Side-chain replacements in a nanobody against an archaeal AsnC family regulator

The target is an AsnC family transcriptional regulator from Archaea.

Target sequence: MDDIDKKIVFLLIKNARLSLQDIADKIGVSKATVGNRLKNLEKNAIIDYKARVDFNLFSMDDVIVGLDIMPEKYIDAIEKISRLEFVIELYLTSGDHVAIARIISDKNEVQDKIAMIGRIDGVRKIYPAFVQKIVK

Starting nanobody (the binder), numbered sequentially along the chain: EVQLQESGGGLVQAGGSLRLSCAASGRISNIYFMGWFRQAPGKEREFVAEIDWSTGKIYYADSVKGRFTISRDNAKNTVYLQMNSLKPEDTAVYYCAAFVSNGGYEYYWGQGTQVTVSS

Folding the sequences together gives this model.
Amino acid sequence: MDDIDKKIVFLLIKNARLSLQDIADKIGVSKATVGNRLKNLEKNAIIDYKARVDFNLFSMDDVIVGLDIMPEKYIDAIEKISRLEFVIELYLTSGDHVAIARIISDKNEVQDKIAMIGRIDGVRKIYPAFVQKIVK
Amino acid sequence: EVQLQESGGGLVQAGGSLRLSCAASGRISNIYFMGWFRQAPGKEREFVAEIDWSTGKIYYADSVKGRFTISRDNAKNTVYLQMNSLKPEDTAVYYCAAFVSNGGYEYYWGQGTQVTVSS
């Protein structure tokens, strides 16, 4: 991973719909160079491409959830959490929480979704933060 | 600090019925769900049934749908589990559970009551 690869990645995290030519023009390299680098980046470093959505427009809750999980149950609990369809992001973290999830739910079902996570063996406590507005 | 007290467990023949009850006390204003879990020897604790305390919406595990009925008495902060058509695989310790908001969300558990279904 070098400086060209970093430049490509930082353009794409701001606008993933840039053409190869757009990227090439911005970086000052050939379109062929961008194409070759991007193929390798998509294999090794770029996990996926996703839309950022204001779920309030769809009458849904977007909730960032901190998790407190028993150390001896951690691996099994994470696997079970990862299988829940409404969990769209899941991170293993250090700091105040050992994992952070992002969940999307219809507004009248959000408490049930939080309880489903709480039912998982080893999950001790759940700290939801409801997204009110996406500022950036 | 929600305290939960179960009663009603026992020994019953297959096809029989039992009724469990659980009363909540302490800081009960923060209860979101109340219900029942069970744990057979050597197995993980599993969900059985719950009531959303604000809406009254009821949830059942697939394994008990049509046989078990959860109900409540809001005035007494009490939840009941009517268990009909009992099977040997229903044998377990049954735990009353409350999902509580207290600086975060967590389950509080009762002491458990043994249900044994003989063939």

All structures and binding outcomes here are computed predictions, not measurements.

Trial 1 changes binder phenylalanine 33 to valine and tyrosine 107 to leucine, and the predicted result is far weaker binding than the starting design's. Originally, Phe33 in CDR1 rests against target Gln111, Asp112 and Ala115, and Tyr107 in CDR3 covers target Gly118 and Arg119. The variant cannot be placed reliably on the target. Losing flat aromatic surface may matter, but the two effects cannot be separated.

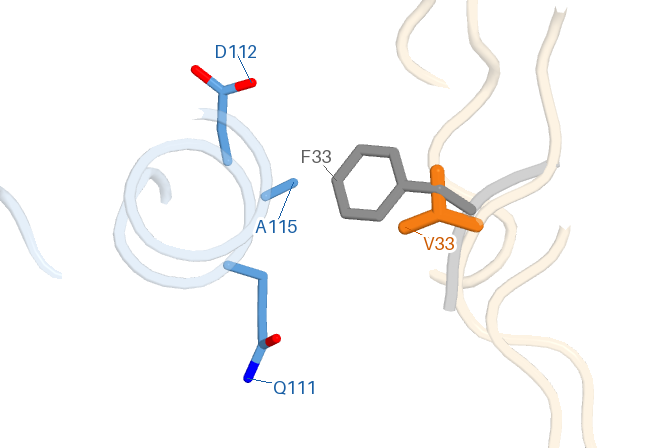
Phenylalanine 33 to valine, overlaid on the earlier pose beside target Gln111, Asp112 and Ala115, with the old side chain gray, the new one orange and target residues blue. Each close-up shows one of several predicted models, with close polar atoms joined by dashes; only those that persist from model to model count as bonds in the text.

Trial 2 changes glutamate 106 to tryptophan in CDR3. Versus the running best, still the starting design, this variant is predicted to be much the weaker binder. Glu106 lies against target Lys125 and forms a salt bridge with it, whereas the variant has no dependable pose. A bulky, uncharged indole may fit poorly here.

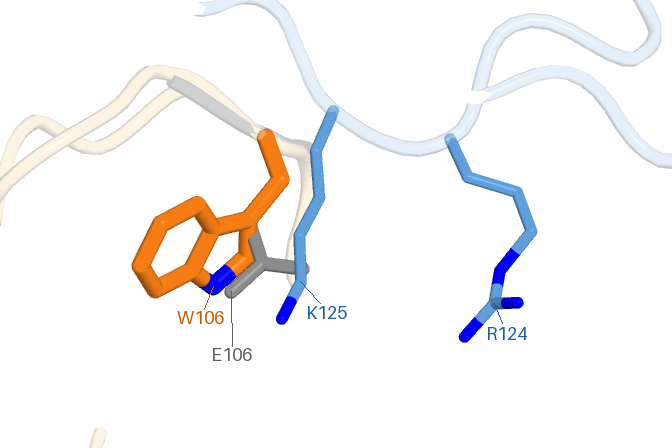
Glutamate 106 to tryptophan, with target Arg124 and Lys125.

Trial 3 changes glutamate 106 to proline. Carrying this replacement, the binder is predicted to be severely impaired relative to the running best. The model again finds no convincing arrangement. Proline cannot pair with target Lys125, and its ring restricts the backbone, which could distort CDR3.

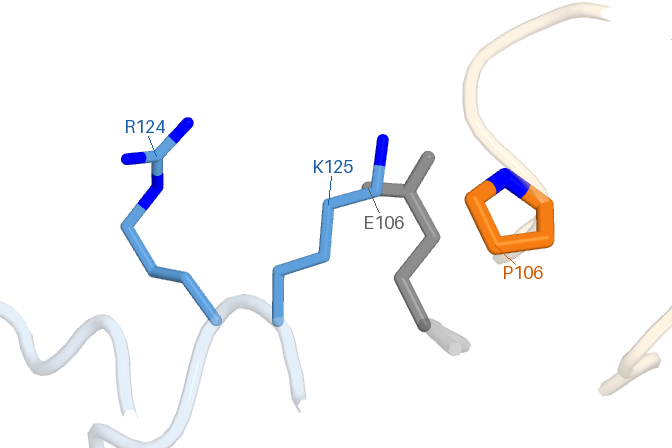
Glutamate 106 to proline, overlaid on the earlier pose beside target Arg124 and Lys125.

Trial 4 changes glutamate 50 to tyrosine and tyrosine 107 to isoleucine. Against the target, the variant is predicted to perform far worse than the running best. Glu50 in CDR2 forms a salt bridge with target Arg119, which binder Tyr107 also contacts. The variant's placement is uncertain. Removing both the countercharge and a ring from around that arginine is a plausible cause.

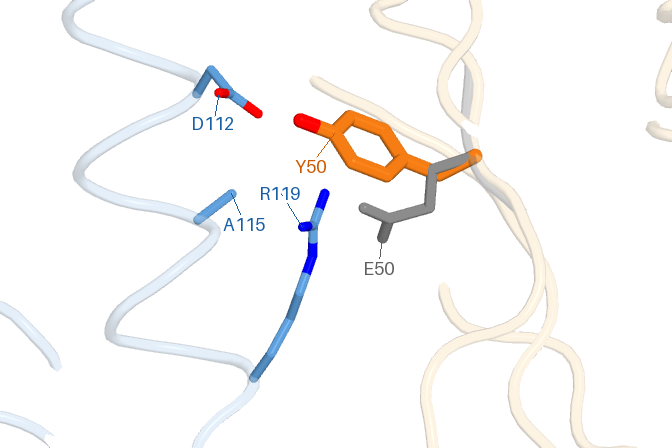
Glutamate 50 to tyrosine, overlaid on the earlier pose beside target Asp112, Ala115 and Arg119.

Trial 5 changes serine 101 to tyrosine in CDR3, and we would expect binding to be much stronger than the running best's. Ser101 has no consistent partner, whereas Tyr101 reaches target Pro128. Aromatic rings sit well against proline, so added nonpolar contact probably contributes. Elsewhere, binder Lys57 gains a salt bridge with target Asp112, while binder Glu44 comes near the similarly charged target Asp76. The variant becomes the running best.

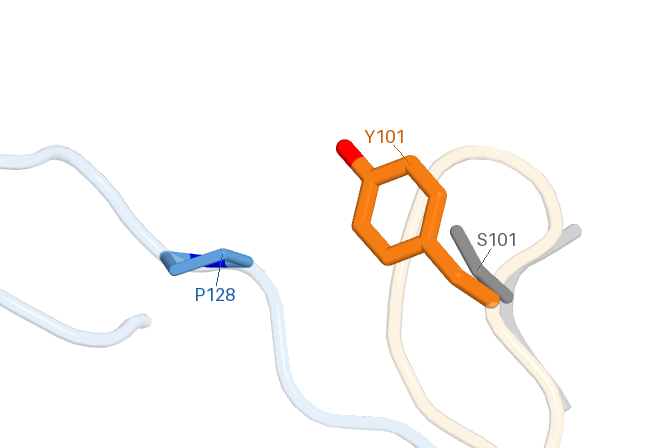
Serine 101 to tyrosine, with target Pro128.

Trial 6 changes phenylalanine 99 to leucine and glycine 104 to arginine, both in CDR3. If tested, the variant is expected to come out far behind the running best. Phe99 covers target Ile114 and Ala115, and Gly104 grazes target Lys125, Ile126 and Tyr127. No trustworthy complex emerges after the change. Leucine may fill the hydrophobic patch less well, or arginine may be repelled by Lys125.

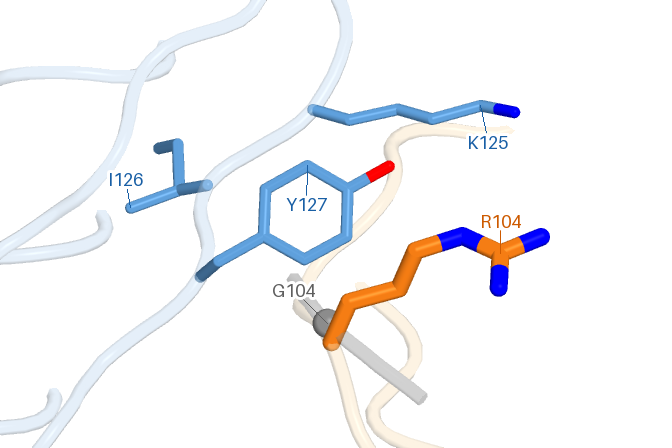
Glycine 104 to arginine, with target Lys125, Ile126 and Tyr127.

Trial 7 changes phenylalanine 33 to serine and glycine 103 to isoleucine, and the predicted outcome is weaker binding than the running best's. Ser33 keeps none of the ring's steady contacts with target Gln111, Asp112 and Ala115. In CDR3, Gly103 only skims target Lys125 and Tyr127, while Ile103 has a backbone hydrogen bond to Lys125. Binder Tyr101 also leaves target Pro128. The lost packing appears to outweigh the new bond.

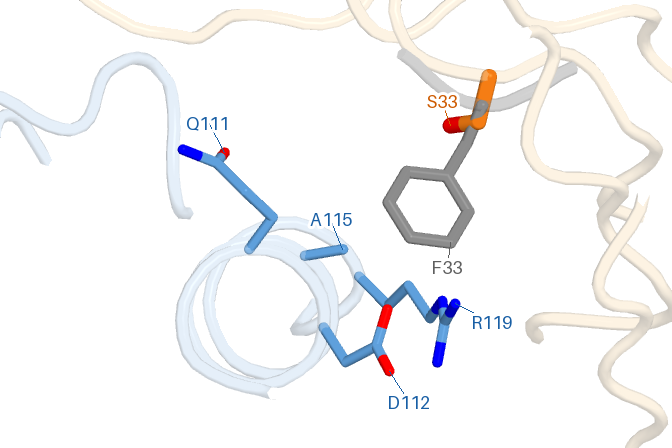
Phenylalanine 33 to serine, with target Gln111, Asp112, Ala115 and Arg119.

Trial 8 changes aspartate 52 to asparagine and glycine 104 to tyrosine. Versus the running best, this variant is expected to be the stronger binder. In CDR2, Asp52 places a negative charge near target Asp112, whereas the neutral Asn52 hydrogen bonds to it. Tyr104 lies against target Lys125 and Tyr127, which glycine hardly reaches. Either relieved repulsion or added packing could explain the gain.

That gain comes although binder Lys57 loses its salt bridge to target Asp112, and target Lys125 loses its backbone hydrogen bond with binder Asn102 and its salt bridge with binder Glu106. The Glu106 bridge therefore seems dispensable, at least in this setting. Both replacements are carried forward.

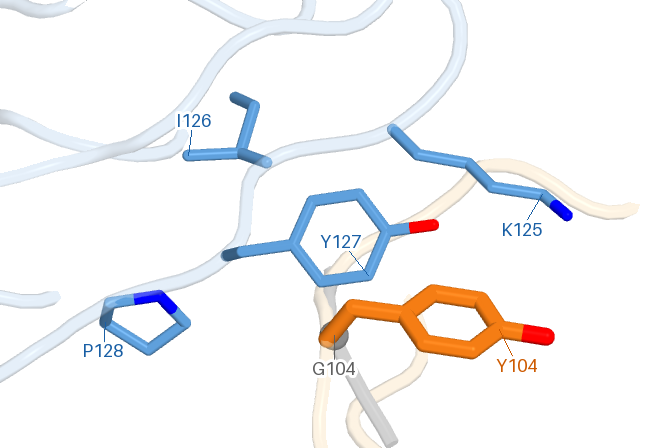
Glycine 104 to tyrosine, with target Lys125, Ile126, Tyr127 and Pro128.

Trial 9 changes phenylalanine 33 to tyrosine and glutamate 106 to aspartate. With these replacements, predicted binding is impaired relative to the running best. Tyr33 retains the ring's contacts and adds hydrogen bonds to the side chain and backbone of target Asp112, while Asp106 still touches target Lys125. Binder Lys57 regains its bridge to Asp112, but binder Asn52 loses its hydrogen bond there. These contacts do not readily explain the decline.

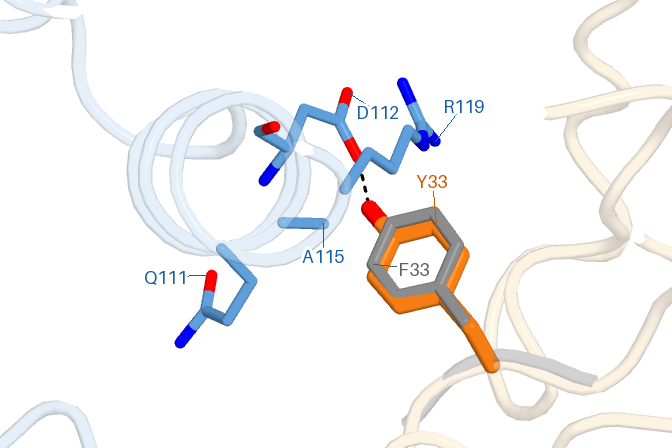
Phenylalanine 33 to tyrosine, with target Gln111, Asp112, Ala115 and Arg119.

Trial 10 changes tyrosine 32 to arginine and lysine 57 to arginine. Against the target, the variant is modelled as performing better than the running best. In CDR1, Arg32 rests on target Gln111 as Tyr32 does. In CDR2, Lys57 makes only marginal contact with target Asp112, whereas Arg57 forms a salt bridge. The broad guanidinium group suits a carboxylate and may be responsible, although neither replacement is tried alone. This variant is the new running best.

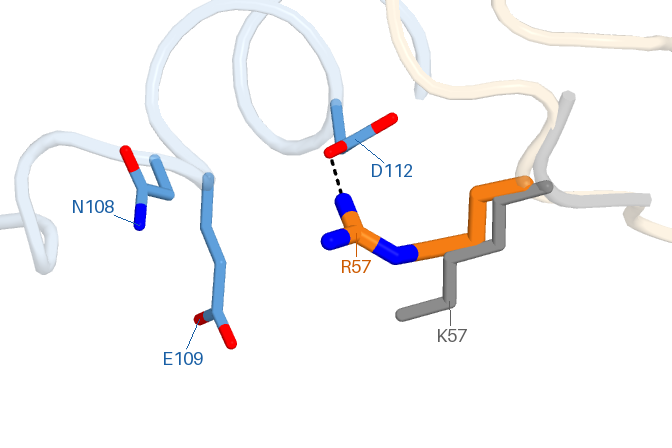
Lysine 57 to arginine, with target Asn108, Glu109 and Asp112.

Trial 11 changes tyrosine 105 to arginine in CDR3, and we would expect binding to be far weaker than the running best's. Tyr105 nestles against target Ile114 and Pro128, and its backbone hydrogen bonds to that of target Ile126, a strand residue. The variant has no well-defined binding position. Arginine could in principle keep the backbone bond, so the trouble probably lies in exchanging a ring for a charge at a nonpolar site.

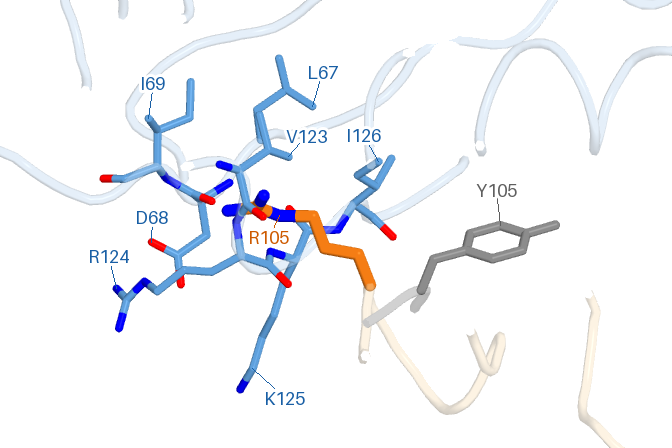
Tyrosine 105 to arginine, overlaid on the earlier pose beside target Leu67, Asp68, Ile69, Val123, Arg124, Lys125 and Ile126.

Trial 12 changes asparagine 52 to histidine and tyrosine 107 to tryptophan. In a test, the variant is predicted to finish far behind the running best. His52 only brushes target Gln111 and Asp112, giving up the asparagine's hydrogen bond to Asp112. Trp107 keeps the tyrosine's contact with target Gly118 and hydrogen bonds to its backbone, and binder Arg57 gains a bond to the backbone of target Asn108. The lost bond may contribute, but the contacts do not account for so large a drop.

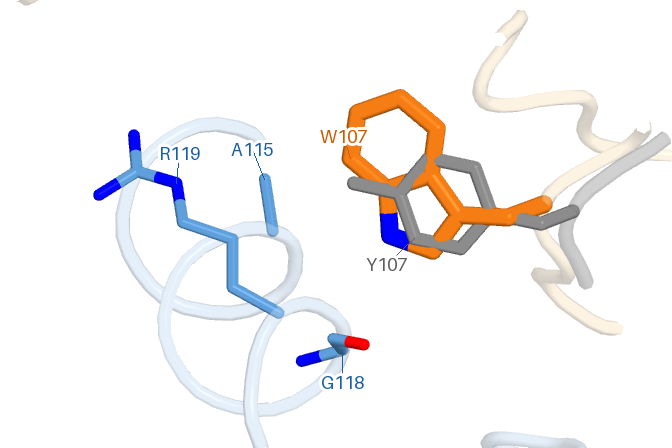
Tyrosine 107 to tryptophan, with target Ala115, Gly118 and Arg119.

Trial 13 changes tyrosine 59 to leucine and tyrosine 101 to arginine, and the predicted effect is weaker binding than the running best's. Tyr59 in CDR2 hydrogen bonds to target Asp112 and lies against it and Arg119, whereas Leu59 scarcely reaches Arg119. Arg101 trades the ring's packing on target Pro128 for glancing contact with Pro128 and Phe130. New contacts from binder Arg57 to target Asn108 and binder Tyr105 to target Ile126 apparently do not compensate.

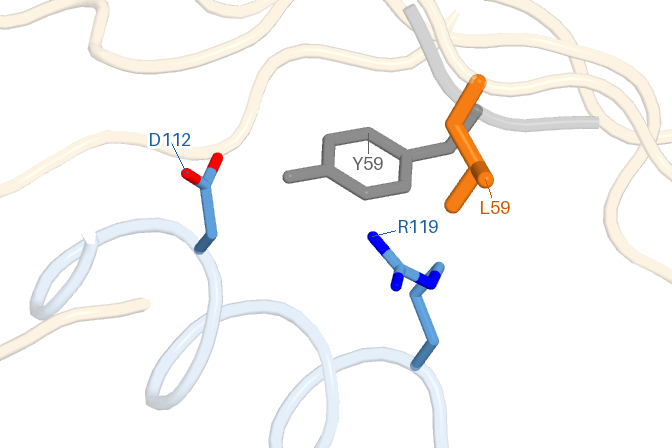
Tyrosine 59 to leucine, with target Asp112 and Arg119.

Trial 14 changes phenylalanine 33 to arginine and tyrosine 107 to serine. Versus the running best, this variant is computed to be much the weaker binder. Arg33 forms a salt bridge with target Asp112 and still touches Ala115, but loses Gln111 and brings positive charge near target Arg119. Ser107 merely skims target Gly118 and Arg124. Binder Arg32 and Asn52 lose their contacts with target Gln111 and Asp112, respectively, while binder Tyr105 gains contacts with target Gln111 and Ile126. Repulsion and reduced packing may both contribute.

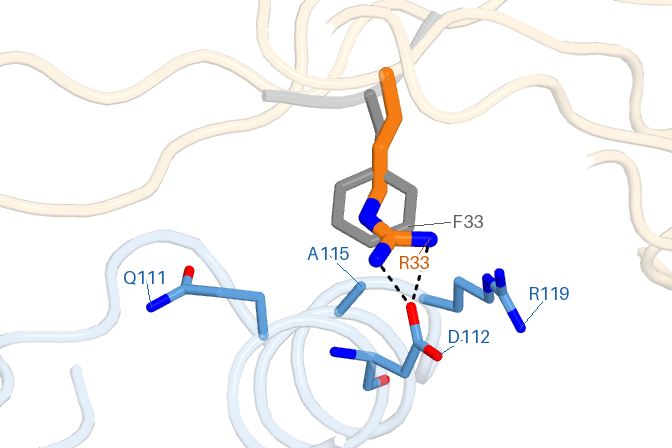
Phenylalanine 33 to arginine, with target Gln111, Asp112, Ala115 and Arg119.

Trial 15 changes isoleucine 58 to threonine in CDR2, leaving predicted binding essentially unchanged from the running best. Neither side chain consistently touches the target. Neighbouring Arg57 loses its salt bridge with target Asp112 at no evident cost, which cautions against crediting that bridge alone for the gain in trial 10. The replacement is not kept.

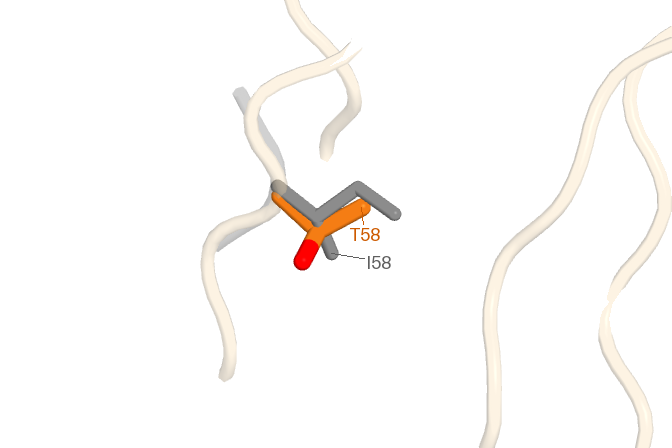
Isoleucine 58 to threonine, with no target residue close enough to be drawn.

Trial 16 changes phenylalanine 33 to isoleucine. Against the target, the variant is predicted to perform on par with the running best. Ile33 touches target Gln111, Asp112 and Ala115 only lightly. Binder Arg57 gains a hydrogen bond to the backbone of target Asn108, and binder Phe99 loses contact with target Gly118. A sizeable nonpolar side chain thus seems sufficient here, even without a ring. The running best retains Phe33.

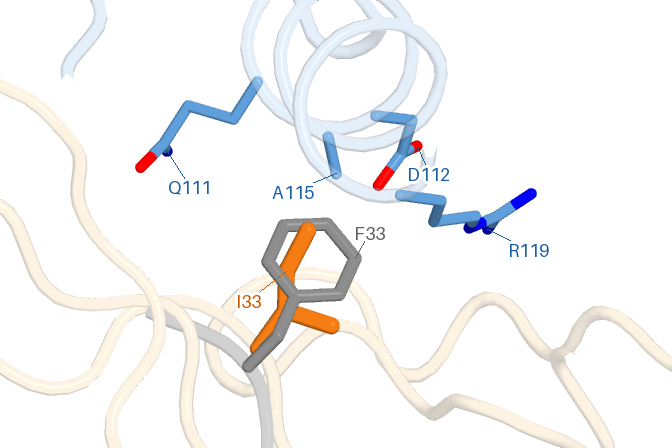
Phenylalanine 33 to isoleucine, with target Gln111, Asp112, Ala115 and Arg119.

The best design overall comes from trial 10 and carries Arg32, Asn52, Arg57, Tyr101 and Tyr104. Its interface is confidently modelled, and its predicted binding is far stronger than the starting design's.

Final sequence: EVQLQESGGGLVQAGGSLRLSCAASGRISNIRFMGWFRQAPGKEREFVAEINWSTGRIYYADSVKGRFTISRDNAKNTVYLQMNSLKPEDTAVYYCAAFVYNGYYEYYWGQGTQVTVSS

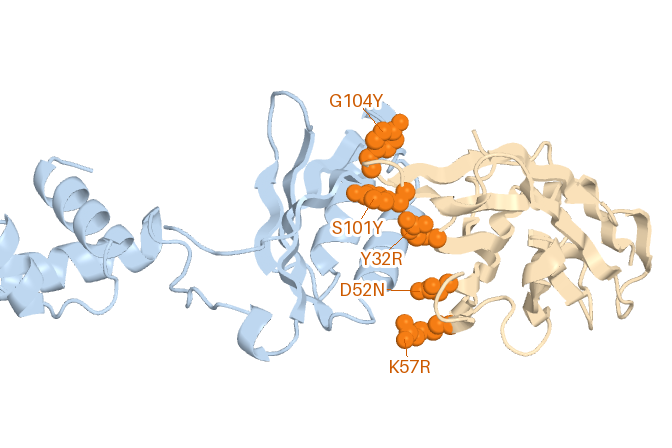
The whole final complex, with the target pale blue, the binder pale orange and side chains that differ from the start shown as orange spheres.

The predictions favor an aromatic CDR3 spread across the target's helix and strand. Binder Phe99 covers target Ile114, Ala115 and Gly118, Tyr104 meets Lys125 and Tyr127, and Tyr107 rests on Gly118. The clearest evidence, from single replacements, supports tyrosine at binder position 101, against target Pro128, and at 105, against Ile114 and Pro128 with a backbone bond to Ile126.

Around target Asp112, the predictions favor hydrogen-bond donors and positive charge, supplied by binder Asn52, Tyr59 and Arg57, over a nearby acid. Target Arg119 is met by binder Glu50 and the framework rings Phe37 and Phe47. Binder position 33 accepts phenylalanine or isoleucine, and position 58 tolerates threonine.

The predictions disfavor arginine at binder position 105 and tryptophan or proline at 106. Every variant that replaces Tyr107 also fares far worse, as does the one with arginine at 104, though always alongside another replacement. An added hydrogen bond or salt bridge does not by itself signal better predicted binding, particularly when packing is lost.